# Substitutions in a helical minibinder against a bacterial Kunitz-domain protein

The target, a bacterial BPTI/Kunitz inhibitor domain-containing protein: MRYTLILFIIFLSSCDIFDDEGDQLGTCVFYELNTNYDPPLNEYDCWDDISQTACGGTWYLDQSCSEFCEEKQNEQYTLCNTY

The starting binder, 82 residues long: DLAGASVEELAAMIRAIKKAIREIERMERELIQMMRNLRRNNGNPEEERRIEKMLRKLTKKKKALRKAKKALKKALREKLQD

Computed backbone of the complex, before any changes:
Amino acid sequence: MRYTLILFIIFLSSCDIFDDEGDQLGTCVFYELNTNYDPPLNEYDCWDDISQTACGGTWYLDQSCSEFCEEKQNEQYTLCNTY
Amino acid sequence: DLAGASVEELAAMIRAIKKAIREIERMERELIQMMRNLRRNNGNPEEERRIEKMLRKLTKKKKALRKAKKALKKALREKLQD
């Protein structure tokens, strides 16, 4: 009886208790074209340690801001900011 | 502490931590957007530093809560095993 009620309560709630999706922190990147420059500047803003749901931009699991911006340093008319 | 907690107590703690994490994530998204708006408007170094500090504190708290949630999930799984 007691464990049956407990299992029922866990079942009703367990979609979010034992859920193993979305627990990862990754890198959140925003892109914007800055037309104050001629030619226009490709600007990236990057934050480490952001969950996918907290990121309003492009999210990467296996890449840090340091790695992302290192790649972007070789692109013409490009600025990459880390925070 | 965890060894003495009931199944109901562990589940409630996990739910509370998930809610707290969701609140922190909402605040992080808002602060990131504030930072982006500040930088578009020629910035204010004092405000930018304040927002960065708030973000670092929230991220640190979120990491601690995620660790606690993982430990609670492990304890709950162990109590449910025969």

Two binder helices lie across a site that is part greasy and part acidic. The target presents F30, W47 and I50 on strands, with E32, D45 and D49 nearby, an aspartate-rich loop carrying I17, F18 and D23, and a helical stretch at T53 and A54. Every structure and every effect on binding described here comes from computation, not experiment.

## Trial 1: R29F and M35Q

In helix 1, R29 hydrogen-bonds to the backbone of target T53 and touches A54, while M35 rests on target W47. With R29F and M35Q together, the complex is predicted to form about as readily as before, so the starting design remains the parent sequence.

F29 lies against target A54, C55 and G56, and Q35 hydrogen-bonds to W47 and reaches Y83. Gains and losses may cancel, but the pairing hides each substitution's own effect.

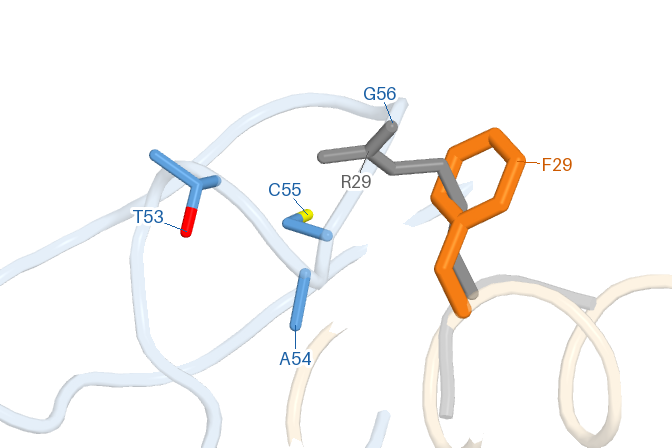
R29F beside target T53, A54, C55 and G56, with the old side chain gray, the new one orange and target residues blue. Each close-up shows one of several predicted models, with close polar atoms joined by dashes; the text counts only contacts that most of the models share.

## Trial 2: R66L

R66, in helix 2, lies across target D23 and L25, making a salt bridge and a backbone hydrogen bond with D23. The computed verdict on R66L is a large gain, and it becomes the parent sequence.

Leucine gives up the polar bonds but still touches both residues, and binder K62 now reaches target L25 and the D49 backbone. A compact hydrophobic side chain probably suits L25 better than a long, charged one that is costly to desolvate.

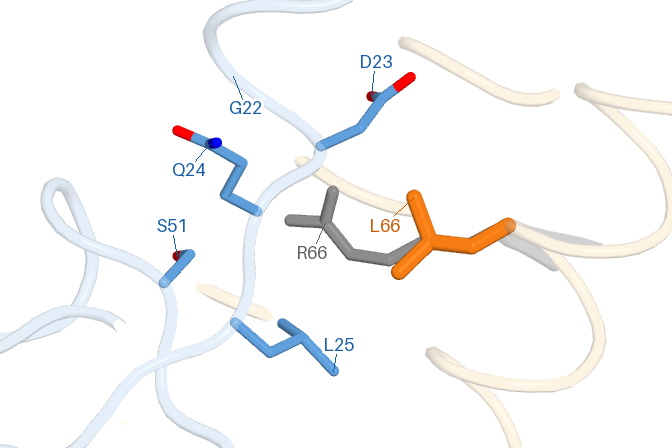
R66L with target D23, Q24 and L25.

## Trial 3: T59I

T59, also in helix 2, sits against target D49. The T59I variant is predicted to engage the target more strongly than the parent sequence, and is carried forward.

I59 contacts target I50 instead. It keeps threonine's branched shape while replacing the hydroxyl with hydrocarbon, which plausibly extends the hydrophobic packing that binder I32 already makes there.

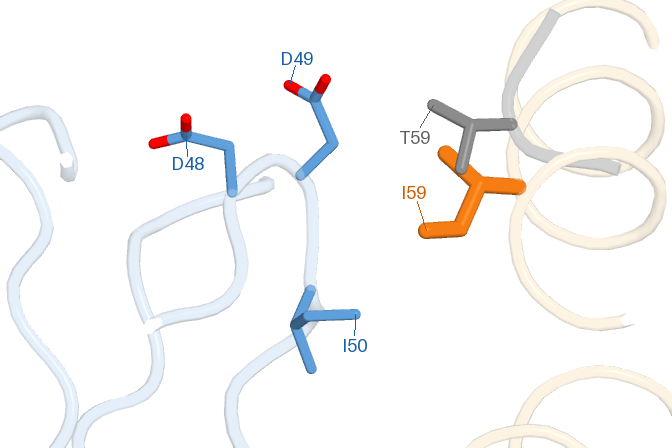
T59I with target D48, D49 and I50.

## Trial 4: R39K

R39, in helix 1, forms a salt bridge with target D45 and both touches and hydrogen-bonds to Y83. With R39K, the modelled complex forms about as readily, and arginine stays.

Lysine keeps the Y83 contacts but loses the bridge, suggesting that this ion pair adds little.

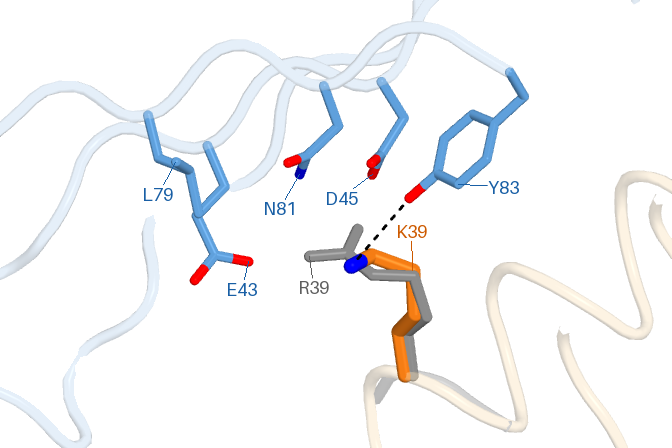
R39K with target D45, N81 and Y83.

## Trial 5: R77K

Late in helix 2, R77 leans on target F18. The prediction for R77K is essentially no change, and the parent sequence stands.

Lysine meets the same ring, presumably because either residue offers a long aliphatic stem.

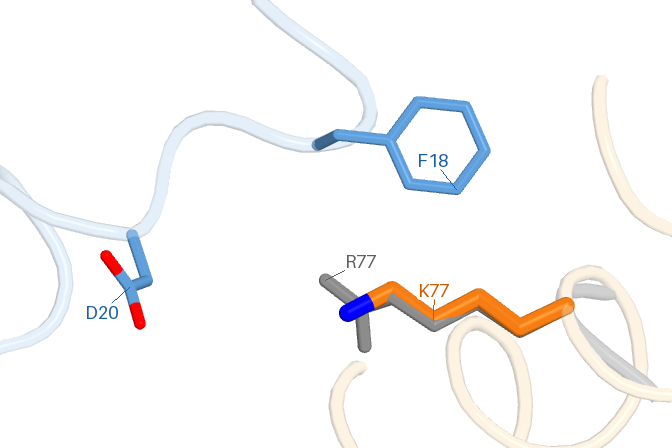
R77K with target F18 and D20.

## Trial 6: K69Y

K69, in helix 2, makes a salt bridge with target D23. The K69Y variant is expected to bind far more weakly than the parent sequence, and is dropped.

Tyrosine still touches D23 but cannot balance its charge. With R66 already gone, the acidic loop may depend on this lysine, and a bulky ring may also fit poorly.

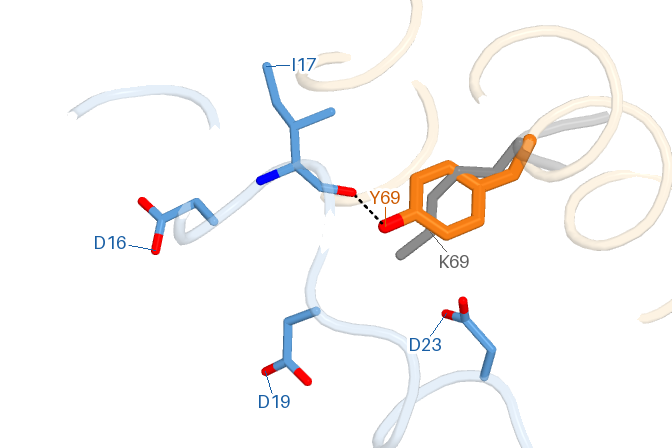
K69Y with target D16, I17, D19 and D23.

## Trial 7: I14Q and R36V

In helix 1, I14 touches target I17, and R36 lies over target F30 and W47. Given I14Q and R36V together, the complex is predicted to form about as readily, and neither is kept.

Q14 stays on I17 and adds a hydrogen bond to its backbone, while V36 still meets both aromatics. Binder K73 loses its bridge to target D23. The preserved packing may explain the tolerance, though opposing effects could be hidden.

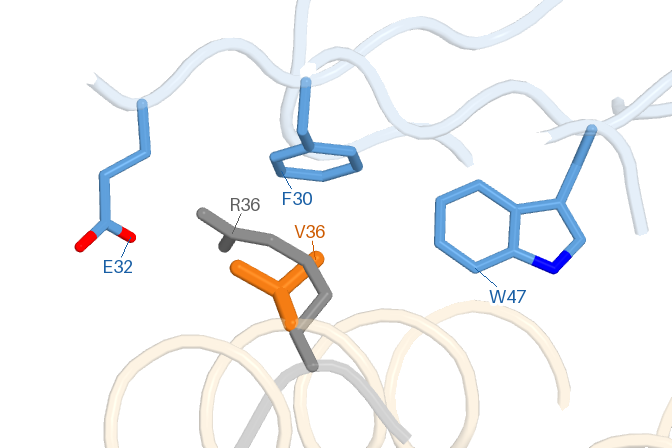
R36V with target F30, E32 and W47.

## Trial 8: R29K

Binder R29 still contacts target A54 and bonds to the T53 backbone. R29K is computed to make no real difference, so the parent sequence is unchanged.

Lysine retains only the A54 contact. As phenylalanine also gave up the hydrogen bond without a net penalty in trial 1, that bond looks dispensable.

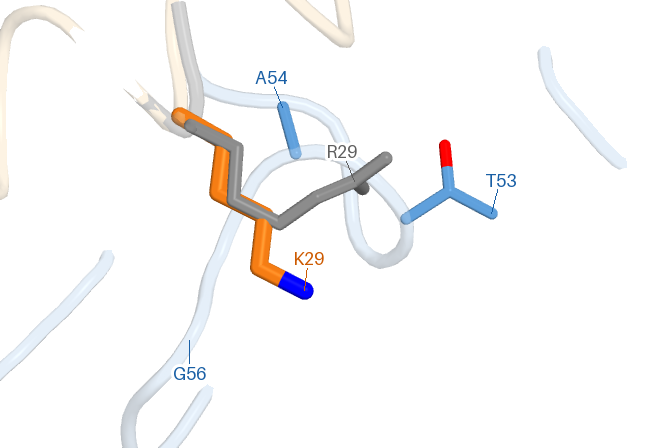
R29K with target T53, A54 and G56.

## Trial 9: E8R

E8, early in helix 1, only grazes target I6. The E8R variant is predicted to bind about as strongly as the parent sequence, and is set aside.

Arginine finds no lasting partner, so the charge reversal probably falls too far out to matter.

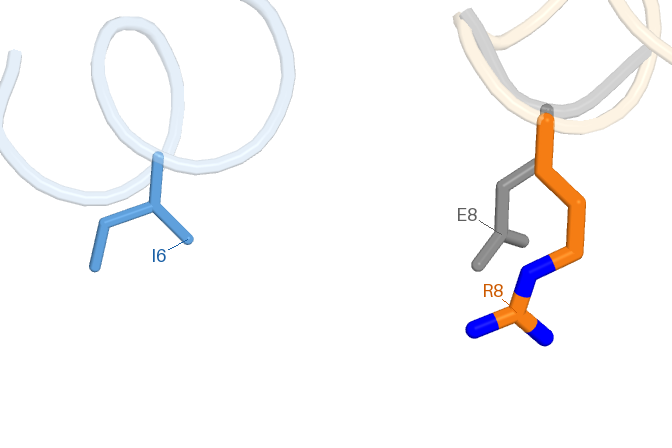
E8R near target I6.

## Trial 10: R56Y

R56, in helix 2, is in marginal contact with target Y83. With R56Y, the complex is expected to form about as readily, and arginine remains.

The new ring never settles against the target. Being near an aromatic residue is apparently not enough to produce stacking.

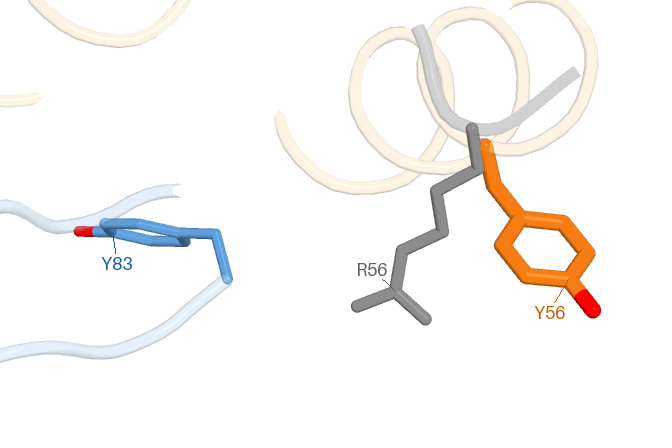
R56Y near target Y83.

## Trial 11: E52Q and K73Q

In helix 2, E52 just brushes target Y83, while K73 touches target F18 and forms salt bridges with D20 and D23. The computed result for E52Q with K73Q is a gain, and the pair enters the parent sequence.

Q52 rests against Y83 and hydrogen-bonds to its backbone. Q73 keeps F18 and hydrogen-bonds to D20 and the I17 backbone, while binder K70 takes over the bridges to D20 and D23. The loop thus seems to gain hydrogen bonds without losing charge compensation, but neither substitution can be credited alone.

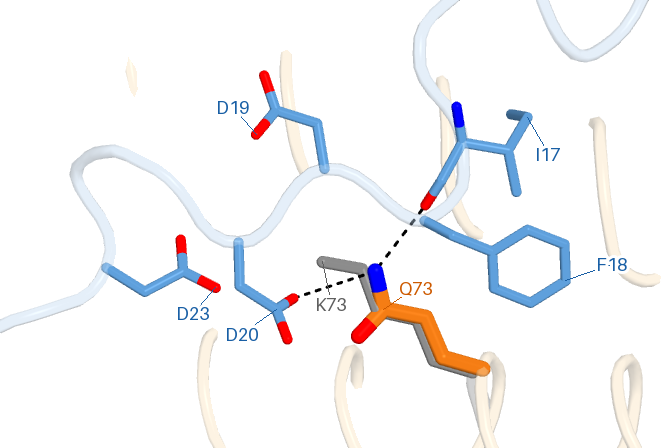
K73Q with target I17, F18, D20 and D23.

## Trial 12: E25D

E25, in helix 1, hydrogen-bonds to target S51 and T53 and touches A54. The E25D variant is predicted to bind more strongly than the parent sequence, and replaces it.

Aspartate keeps S51 and A54 but lets go of T53. The contacts alone do not explain the gain; perhaps the shorter side chain gives up less freedom in reaching the serine.

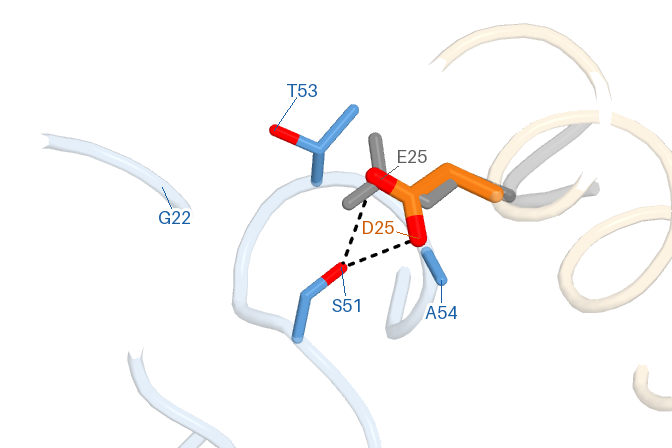
E25D with target S51, T53 and A54.

## Trial 13: V7I

V7, near the start of helix 1, touches target I10. With V7I, the modelled complex forms about as readily, and valine is retained.

Despite its extra carbon, isoleucine holds no persistent contact, which suggests this edge contributes little.

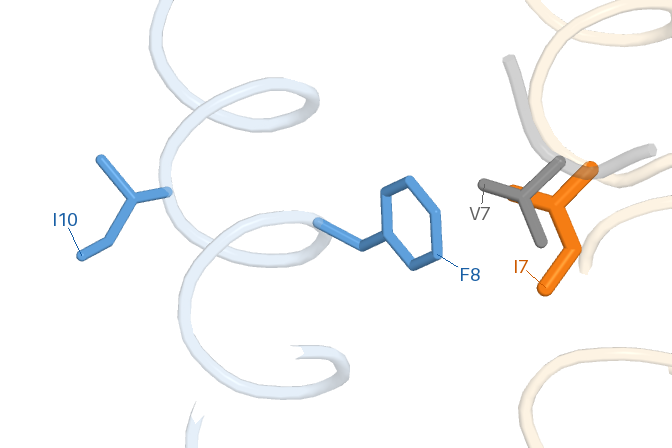
V7I near target F8 and I10.

## Trial 14: M35Q

Binder M35 lies against target W47, and this time M35Q is made alone. The prediction is a loss, and methionine stays.

The binder adopts a different pose, with Q35 out of regular contact with the target. Methionine's nonpolar chain may help seat the helix on the tryptophan. Yet Q35 did reach W47 in trial 1, alongside R29F in an earlier background, so its cost seems to depend on context.

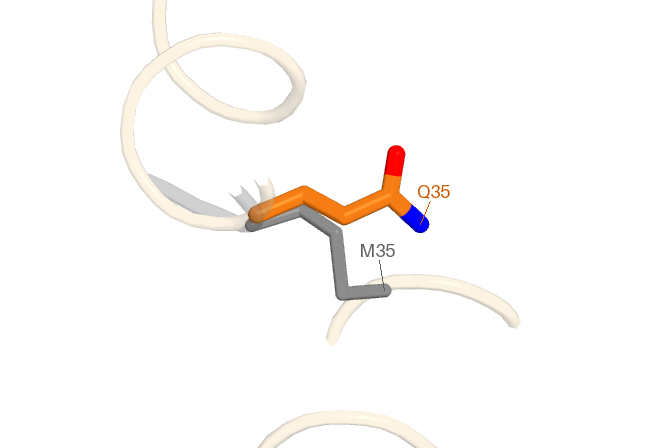
M35Q, with the old binder laid onto the new pose and no target residue close enough to draw.

## Trial 15: R39K

Binder R39 still engages target D45 and Y83, and R39K now comes in the updated background. The variant is predicted to bind about as strongly as the parent sequence, and is not adopted.

This time lysine keeps the D45 bridge as well as the Y83 hydrogen bond. Taken with trial 4, this suggests either basic residue serves.

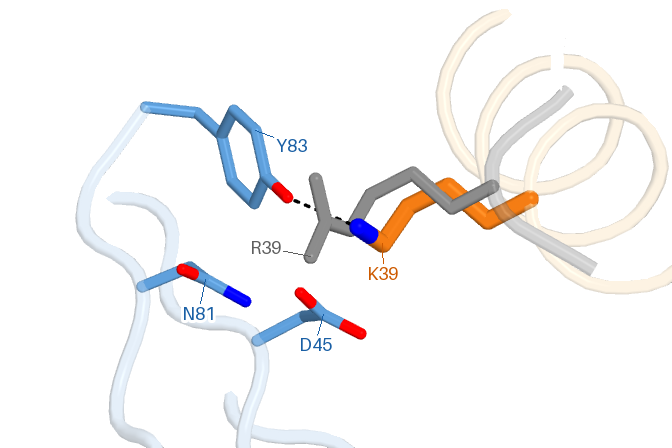
R39K with target D45, N81 and Y83.

## Trial 16: A11V

A11, in helix 1, lies at the limit of contact with target I17. With A11V, the complex is expected to form about as readily, so alanine stays.

Valine does reach I17, but binder I14 and R15 already cover that residue, perhaps leaving little to gain.

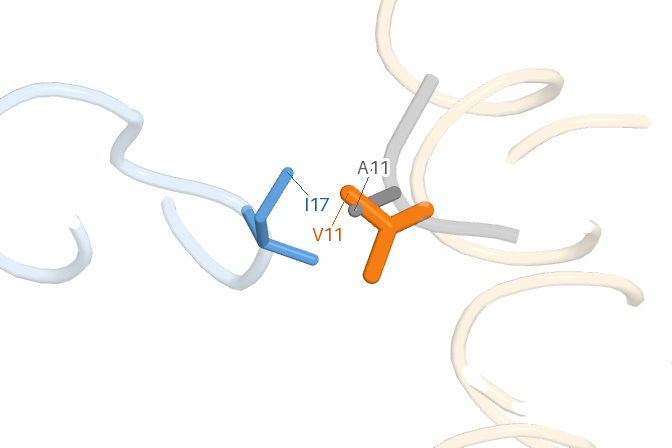
A11V with target I17.

## The final design

The best design carries E25D, E52Q, T59I, R66L and K73Q. Its interface is modelled with confidence, and its predicted binding is far better than the starting binder's.

The final sequence: DLAGASVEELAAMIRAIKKAIREIDRMERELIQMMRNLRRNNGNPEEERRIQKMLRKLIKKKKALLKAKKALQKALREKLQD

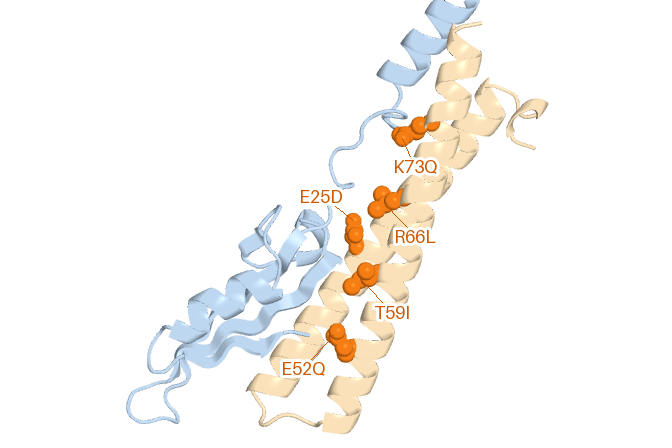
The whole final complex, with the target pale blue, the binder pale orange and side chains that differ from the start as orange spheres.

## What this target wants

The predictions favor hydrophobic side chains on the target's nonpolar patches: leucine at binder position 66 against L25, isoleucine at 59 against I50, and methionine at 35 against W47. Binder I32 over target F30, W47 and I50, and binder L76 and L80 on target F18, complete that packing, although they were never varied.

At the acidic loop, the models favor well-placed charge, with binder K69 facing target D23 and binder K70 bridging D20 and D23. They also prefer aspartate at binder position 25, beside target S51, and glutamines at 52 and 73, supported only as a pair. Either arginine or lysine serves at 29, 39 and 77.

The substitutions to avoid are tyrosine in place of K69 and, on its own, glutamine in place of M35. Those tried at the binder's fringe, at positions 7, 8, 11 and 56, bring no predicted benefit.